An antibody Fv against ribosomal RNA large subunit methyltransferase H

The starting design is an antibody Fv that sits across helices and neighboring loops of its target, ribosomal RNA large subunit methyltransferase H. Nothing here is measured; all structures and outcomes are computed.

Target sequence: MKIHIIARGRIGRSPEGELVERYMKRLSWPYRITELPDRASNAPLPPAPPHSITVAMDEKGKTWRSMEFAQKIGNWQDEGRSEIRFLIGAADGLREEERAAADMYFAFGAATWPHMLARAMLAEQLWRASAILSGHPYHREG

Starting design: VH: QVQLVQSGAEVKKPGSSVKVSCKASGGTLVNYFVHWVRQAPGQGLEWIGRILAAKDETNYNQKFKGRATITADKSTSTAYMELSSLRSEDTAVYYCARVSSSLLGAMAYWGQGTLVTVSS VL: QIQLTQSPSSLSASVGDRVTITCSASSSVFLFYWYQQKPGKAPKAWIYYASSLVSGVPSRFSGSGSGTDYTLTISSLQPEDFATYYCQQLSPGYVTFGGGTKVEIK

A model of the two together, with the target as the first chain:
Amino acid sequence: MKIHIIARGRIGRSPEGELVERYMKRLSWPYRITELPDRASNAPLPPAPPHSITVAMDEKGKTWRSMEFAQKIGNWQDEGRSEIRFLIGAADGLREEERAAADMYFAFGAATWPHMLARAMLAEQLWRASAILSGHPYHREG
Amino acid sequence: QVQLVQSGAEVKKPGSSVKVSCKASGGTLVNYFVHWVRQAPGQGLEWIGRILAAKDETNYNQKFKGRATITADKSTSTAYMELSSLRSEDTAVYYCARVSSSLLGAMAYWGQGTLVTVSS
Amino acid sequence: QIQLTQSPSSLSASVGDRVTITCSASSSVFLFYWYQQKPGKAPKAWIYYASSLVSGVPSRFSGSGSGTDYTLTISSLQPEDFATYYCQQLSPGYVTFGGGTKVEIK
């Protein structure tokens, strides 16, 4: 099973970009990050692979505790899903066709977050899920 | 539907080595921790170690470090455990077990066990 | 390394009895599991994350605890519950099992 973050806008060498890299390289799953242009006339999403799940990061999405998020990913892994795709929109959010393509919606609580910070928050939650599912230490500051 | 089939029983002399295989069918081992656990006659469960083949990551019980080697062949979904410098107290049933991610890392799928008897 | 002390090592009880098995860790554990093993068979995952039942485990089983102290309870013992029960912890890079509790019917 692969993790695929598909995000609009380039994060560059920002503090958020460093956080994303730090967390993603520690995952127990192979991963890929695809950055798309954030202009309205830009390229479409990469096509979804067979047996994949697409999760839209949307402020109106469901919220889960870290263990519930980990269990969701664990269920998809055990079901034999090839890839779990996480969509993060530009500063103005996801496009309607991107929302329509998603299998489900996820949010980081009720607050609205800047889209580059949301990318770093997703990477951190994926690392927590990876640690929970594999028994790796993620309790570094107890 | 995941099934783990282990290699057959073995009789070994002290000082020799044994290599037990564990092949998955109806699923894969590659992205899951596979554990090796042994049970001496009339005794409890003892953890030997584990491997995550996708990351080539291994962890060992310190008791077996230097004697146990856990490997995997990704193309065949087969894990291996080799124990060297065998002694009579290594006589046990050796199990492989794959975790379930939906059960948050519980050892959900077990092989049938391999009896290793160490006698002179 | 974290040691798991399981109590009792064996017990005898009647059908319908409430049975409680304890498992104490030498320090706090992160992930905690229970396994059932019948004679001549491989262990079965029974309870995960201290209190969640594996699919197919009867509702008379429950798990509880956190930190260092964990329990497995059978609310009304049945004949098919004859087995040895093992607790297990997962810590960074290593696993420990308890010594087991053999449950026998009087």

Numbering runs sequentially along each chain. Heavy-chain CDR-H1 and CDR-H3 meet the target helix carrying Q71, Q77 and D78, while light-chain CDR-L1 and CDR-L3 cover the stretch from target I132 to H139. Each step makes one replacement in the template, the best design so far.

Step 1. Heavy-chain Y32, in CDR-H1, rests against target Q77 and hydrogen-bonds to its backbone and to D78. Does Y32K damage the interface?

Prediction: Yes, binding likely suffers greatly, and the template keeps tyrosine. No reliable pose emerges. Flexible lysine probably cannot stand in for a ring that both packs and positions a hydroxyl.

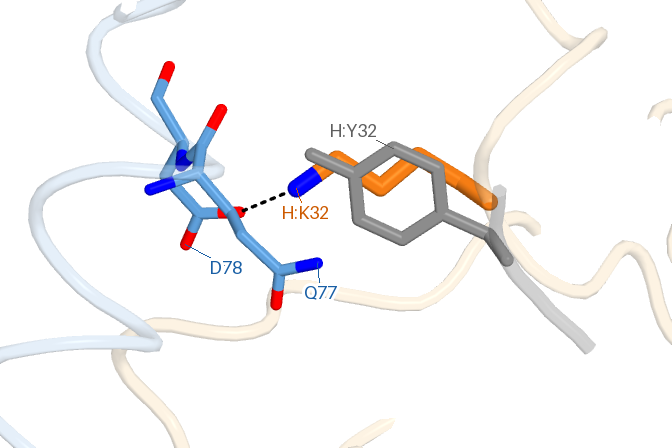
Heavy-chain Y32K with target Q77 and D78, showing the old side chain in gray, the new in orange and target residues in blue. Throughout, dashed lines are the polar contacts of just the one model drawn; the text follows the consensus of the predictions, so the two can differ.

Step 2. Light-chain L90, in CDR-L3, lies against target G135. How would you describe the impact of L90K on binding?

Prediction: Strongly negative, most likely, so leucine stays. The binder's placement becomes uncertain. Close packing against glycine may leave a charged group with too little water and no partner.

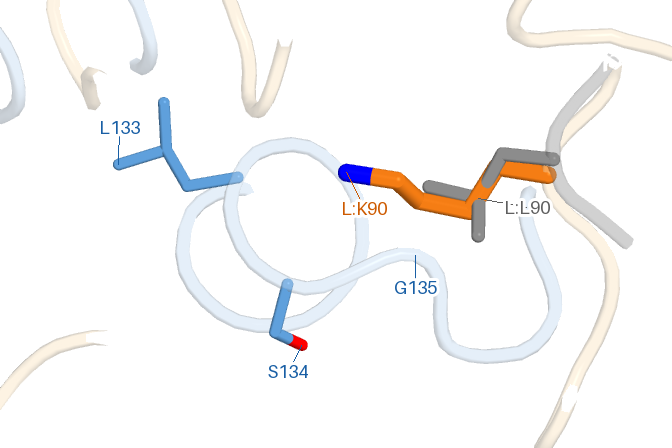
Light-chain L90K with target L133, S134 and G135.

Step 3. Heavy-chain S100, in CDR-H3, hydrogen-bonds to target D78. How does S100L change binding?

Prediction: It boosts binding, and L100 enters the template. Leucine packs against D78 in place of the hydrogen bond. Heavy-chain S101 gains contact with target L133, while heavy-chain S102 loses its packing on D78. The added surface may be worth more than one bond to an aspartate that has other partners.

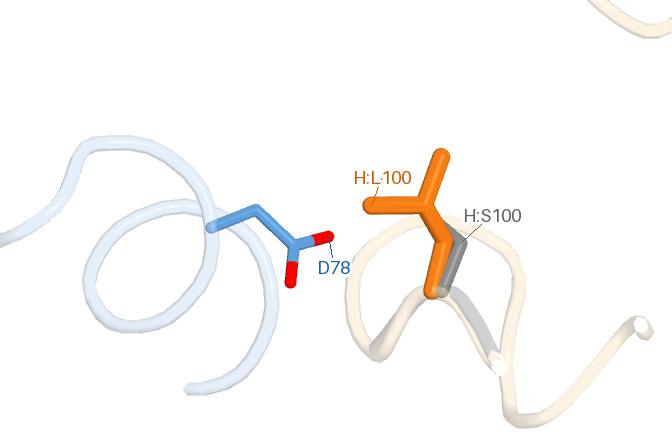
Heavy-chain S100L with target D78.

Step 4. Light-chain P92, in CDR-L3, touches target P137. Can you tell whether P92S harms the interface?

Prediction: It likely benefits binding greatly, and S92 joins the template. The backbones of light-chain S92 and G93 both hydrogen-bond to the backbone of target G135. Light-chain F30 picks up target P137, and heavy-chain S102 packs against target D78 again. Removing proline frees a backbone NH and relaxes the loop, which probably allows the pairing.

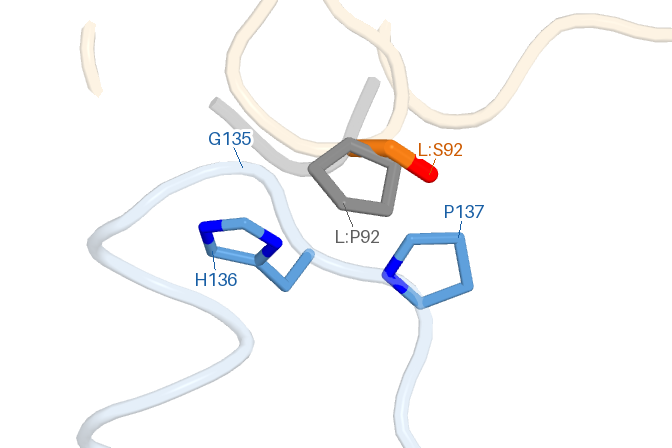
Light-chain P92S with target G135, H136 and P137.

Step 5. Light-chain F30, in CDR-L1, now nestles among target M67, I132, G135, H136 and P137. What impact does F30K have on binding?

Prediction: Negative, most likely, and the template stands. Lysine only grazes target Y138. A hydrogen bond gained between heavy-chain E57 and target H136 apparently cannot repay the lost ring packing.

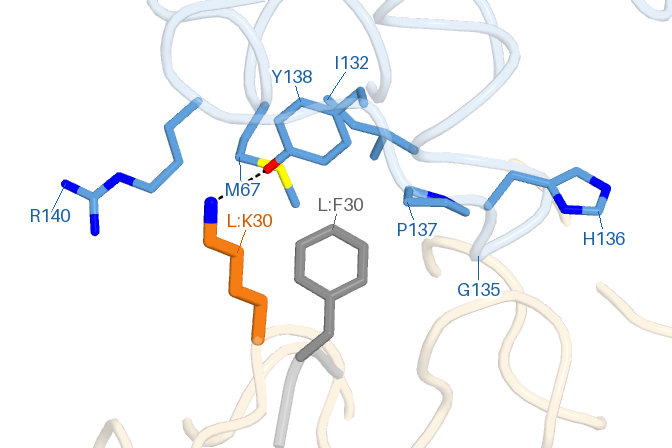
Light-chain F30K with target M67, I132, G135 to Y138 and R140.

Step 6. Heavy-chain S102, in CDR-H3, hydrogen-bonds through its backbone to target Q71 and D78 and through its hydroxyl to D78, and it touches N75 and D78. How does S102V change binding?

Prediction: It erodes binding severely, so serine stays. Valine finds no lasting contact, the binder shifts, and light-chain F30 loses target M67. A branched side chain without a hydroxyl probably fits this polar site poorly.

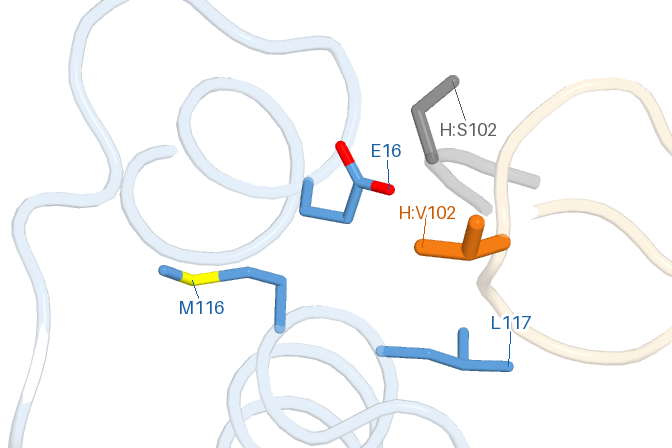
Heavy-chain S102V, with the old binder laid onto the new pose and target E16, M116 and L117 drawn.

Step 7. Light-chain F30 still contacts target M67, I132 and G135 to P137. Does F30E damage the interface?

Prediction: Yes, binding likely suffers badly, and the template is unchanged. There is no dependable pose to inspect. Glutamate is presumably a poor substitute on a patch that favors a nonpolar ring.

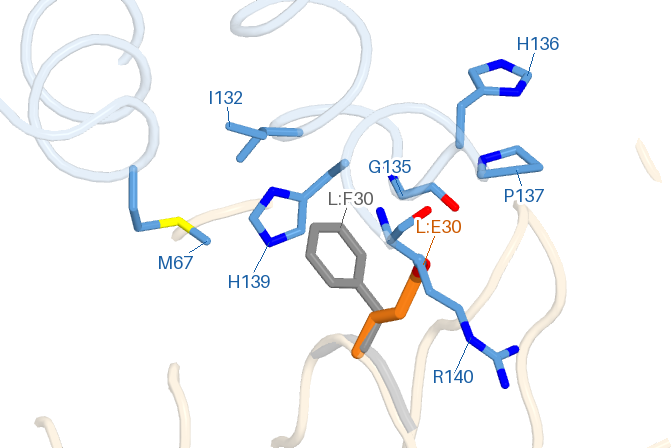
Light-chain F30E with target M67, I132, G135 to P137, H139 and R140.

Step 8. Heavy-chain S101, in CDR-H3, touches target G74 and hydrogen-bonds to Q77 and, through its own backbone, to D78. How would you describe the impact of S101K?

Prediction: Negligible, most likely, and the replacement is not carried forward. Lysine keeps those contacts and adds packing on Q77. However, heavy-chain N31 loses its bond to Q77, heavy-chain Y32 its packing there, and heavy-chain K55 its bond to target L27. Gains and losses may cancel.

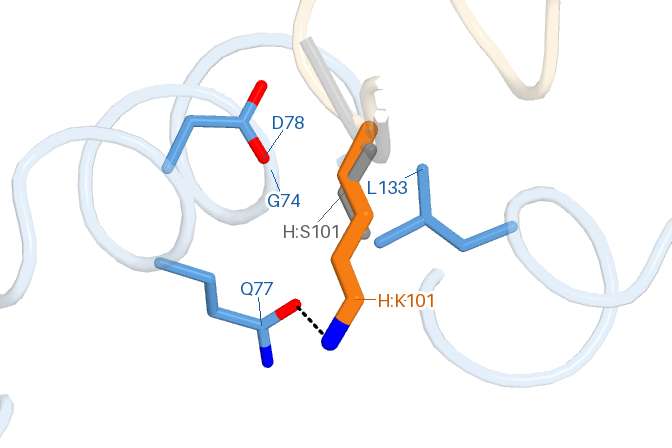
Heavy-chain S101K with target G74, Q77, D78 and L133.

Step 9. The ring of light-chain F30 spans target M67, I132 and G135 to P137. Briefly, what does F30Y do to binding?

Prediction: It weakens binding, so phenylalanine remains. Tyrosine holds G135 to P137 but loses M67 and I132, although heavy-chain L104 now reaches M67. The added hydroxyl may be unwelcome beside those nonpolar side chains.

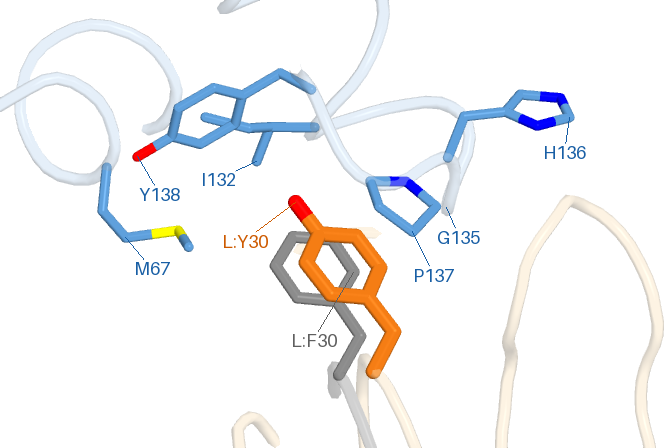
Light-chain F30Y with target M67, I132 and G135 to Y138.

Step 10. Light-chain L90 rests on target G135. Would you expect L90Y to damage the interface?

Prediction: Yes, binding likely falls sharply, and the template keeps leucine. Tyrosine touches target S134 and G135 and hydrogen-bonds to the S134 backbone, while heavy-chain R50 loses its own bond there. Light-chain F30 gives up target G135 and H136 and gains H139. The larger ring seems to make its contacts at its neighbors' expense.

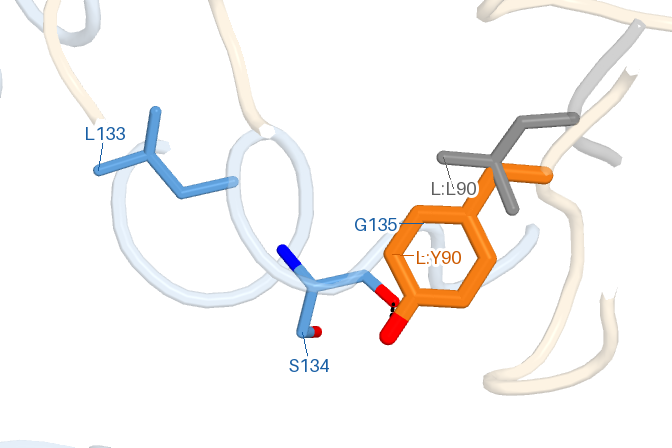
Light-chain L90Y with target L133, S134 and G135.

Step 11. Heavy-chain Y32 leans on target Q77 and hydrogen-bonds to its backbone and to D78. What is the impact of Y32L on binding?

Prediction: Very negative, most likely, so tyrosine stays. Leucine touches Q77 but makes neither bond. Heavy-chain S102 loses packing on D78, light-chain Y48 its bond to target Q71, and light-chain F30 its contact with target M67, which heavy-chain L104 picks up. Packing alone appears insufficient here.

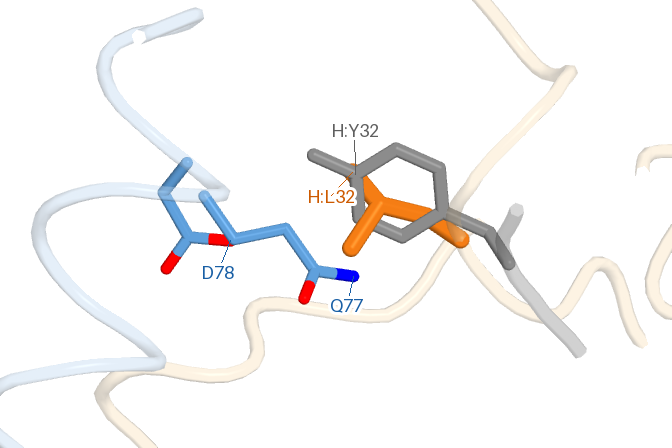
Heavy-chain Y32L with target Q77 and D78.

Step 12. Heavy-chain S101 sits against target G74, with hydrogen bonds to Q77 and D78. How does S101Y change binding?

Prediction: It strengthens binding, and Y101 enters the template. Tyrosine lies across target G74, Q77 and L133 and keeps the backbone bond to D78. This broader packing probably outweighs losing both the serine's bond to Q77 and the packing of heavy-chain Y32 there.

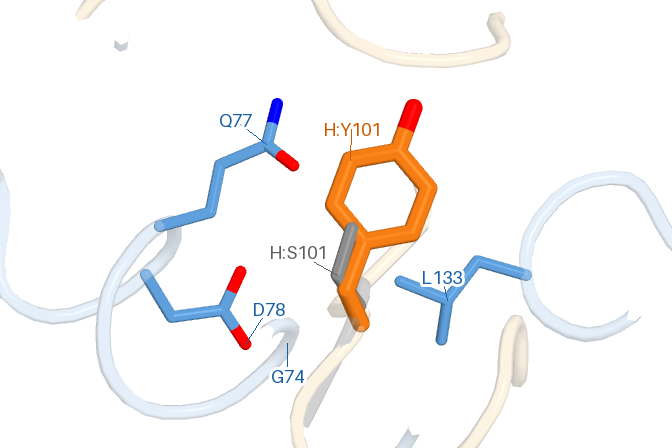
Heavy-chain S101Y with target G74, Q77, D78 and L133.

Step 13. Heavy-chain K55, in CDR-H2, hydrogen-bonds to the backbone of target L27 and touches S28. Does K55Q harm the interface?

Prediction: No, binding likely holds, and the template retains lysine. Glutamine still touches S28 and bonds to that residue's backbone instead. One polar contact seems to serve about as well as the other.

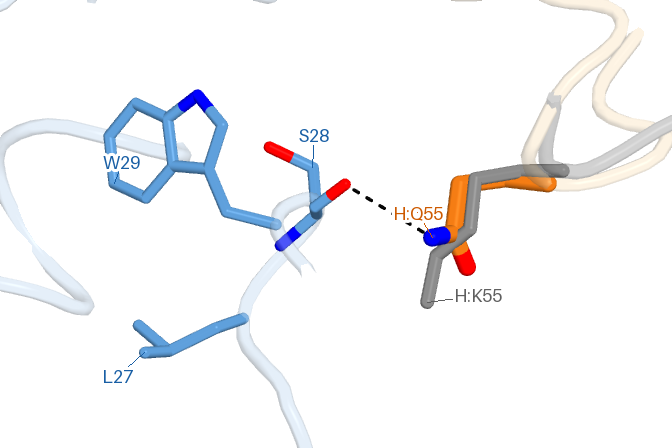
Heavy-chain K55Q with target L27, S28 and W29.

Step 14. In the current template, light-chain F30 contacts target I132 and G135 to Y138. How would you describe the impact of F30E in this setting?

Prediction: Negative, most likely, so phenylalanine stays. Glutamate only brushes target M67, H139 and R140. Heavy-chain E57 gains a bond to target H136, heavy-chain L104 meets M67, and light-chain S92 meets target P137. These contacts may explain why the loss is smaller than in step 7.

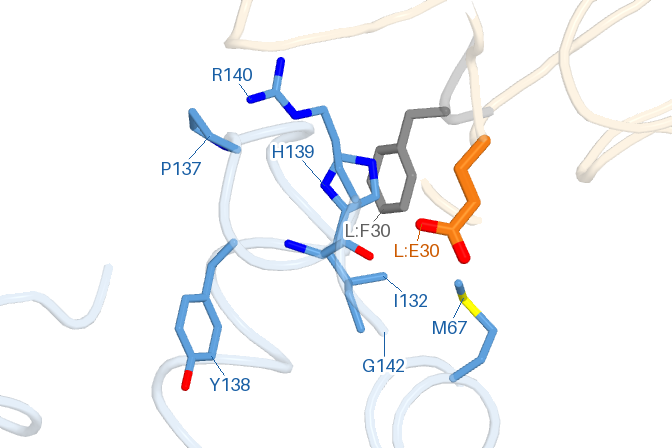
Light-chain F30E with target M67, I132, P137 to R140 and G142.

The best design of the series carries heavy-chain S100L and S101Y and light-chain P92S. It is predicted to bind far better than the starting design, with a confidently modelled interface.

Final design: VH: QVQLVQSGAEVKKPGSSVKVSCKASGGTLVNYFVHWVRQAPGQGLEWIGRILAAKDETNYNQKFKGRATITADKSTSTAYMELSSLRSEDTAVYYCARVLYSLLGAMAYWGQGTLVTVSS VL: QIQLTQSPSSLSASVGDRVTITCSASSSVFLFYWYQQKPGKAPKAWIYYASSLVSGVPSRFSGSGSGTDYTLTISSLQPEDFATYYCQQLSSGYVTFGGGTKVEIK

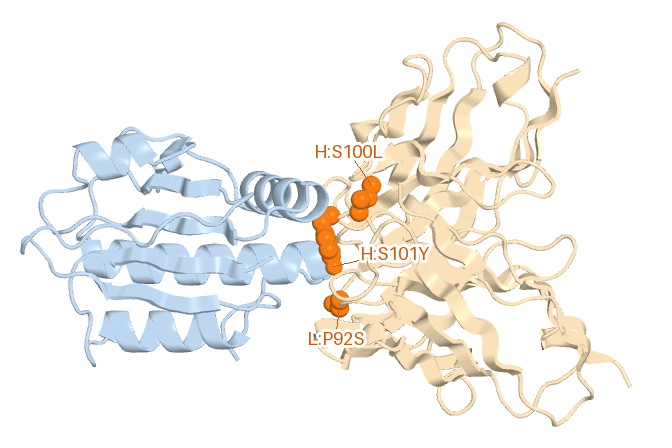
The whole final complex, with the target pale blue, the binder pale orange and side chains that differ from the start as orange spheres.

On the helix around target Q77 and D78, the predictions favor hydrogen bonds surrounded by packing. Heavy-chain Y32 and S102 supply the hydroxyls, while leucine at heavy-chain 100 and tyrosine at 101 do better than serine. Near target S28, heavy-chain 55 accepts either lysine or glutamine.

Along target I132 to Y138, they favor phenylalanine at light-chain 30, a medium-sized nonpolar side chain at light-chain 90, and a residue at light-chain 92 whose backbone can pair with target G135. They disfavor charge or an added hydroxyl at light-chain 30, lysine or a bulky ring at light-chain 90, proline at light-chain 92, and giving up the hydroxyl-bearing side chains at heavy-chain 32 and 102.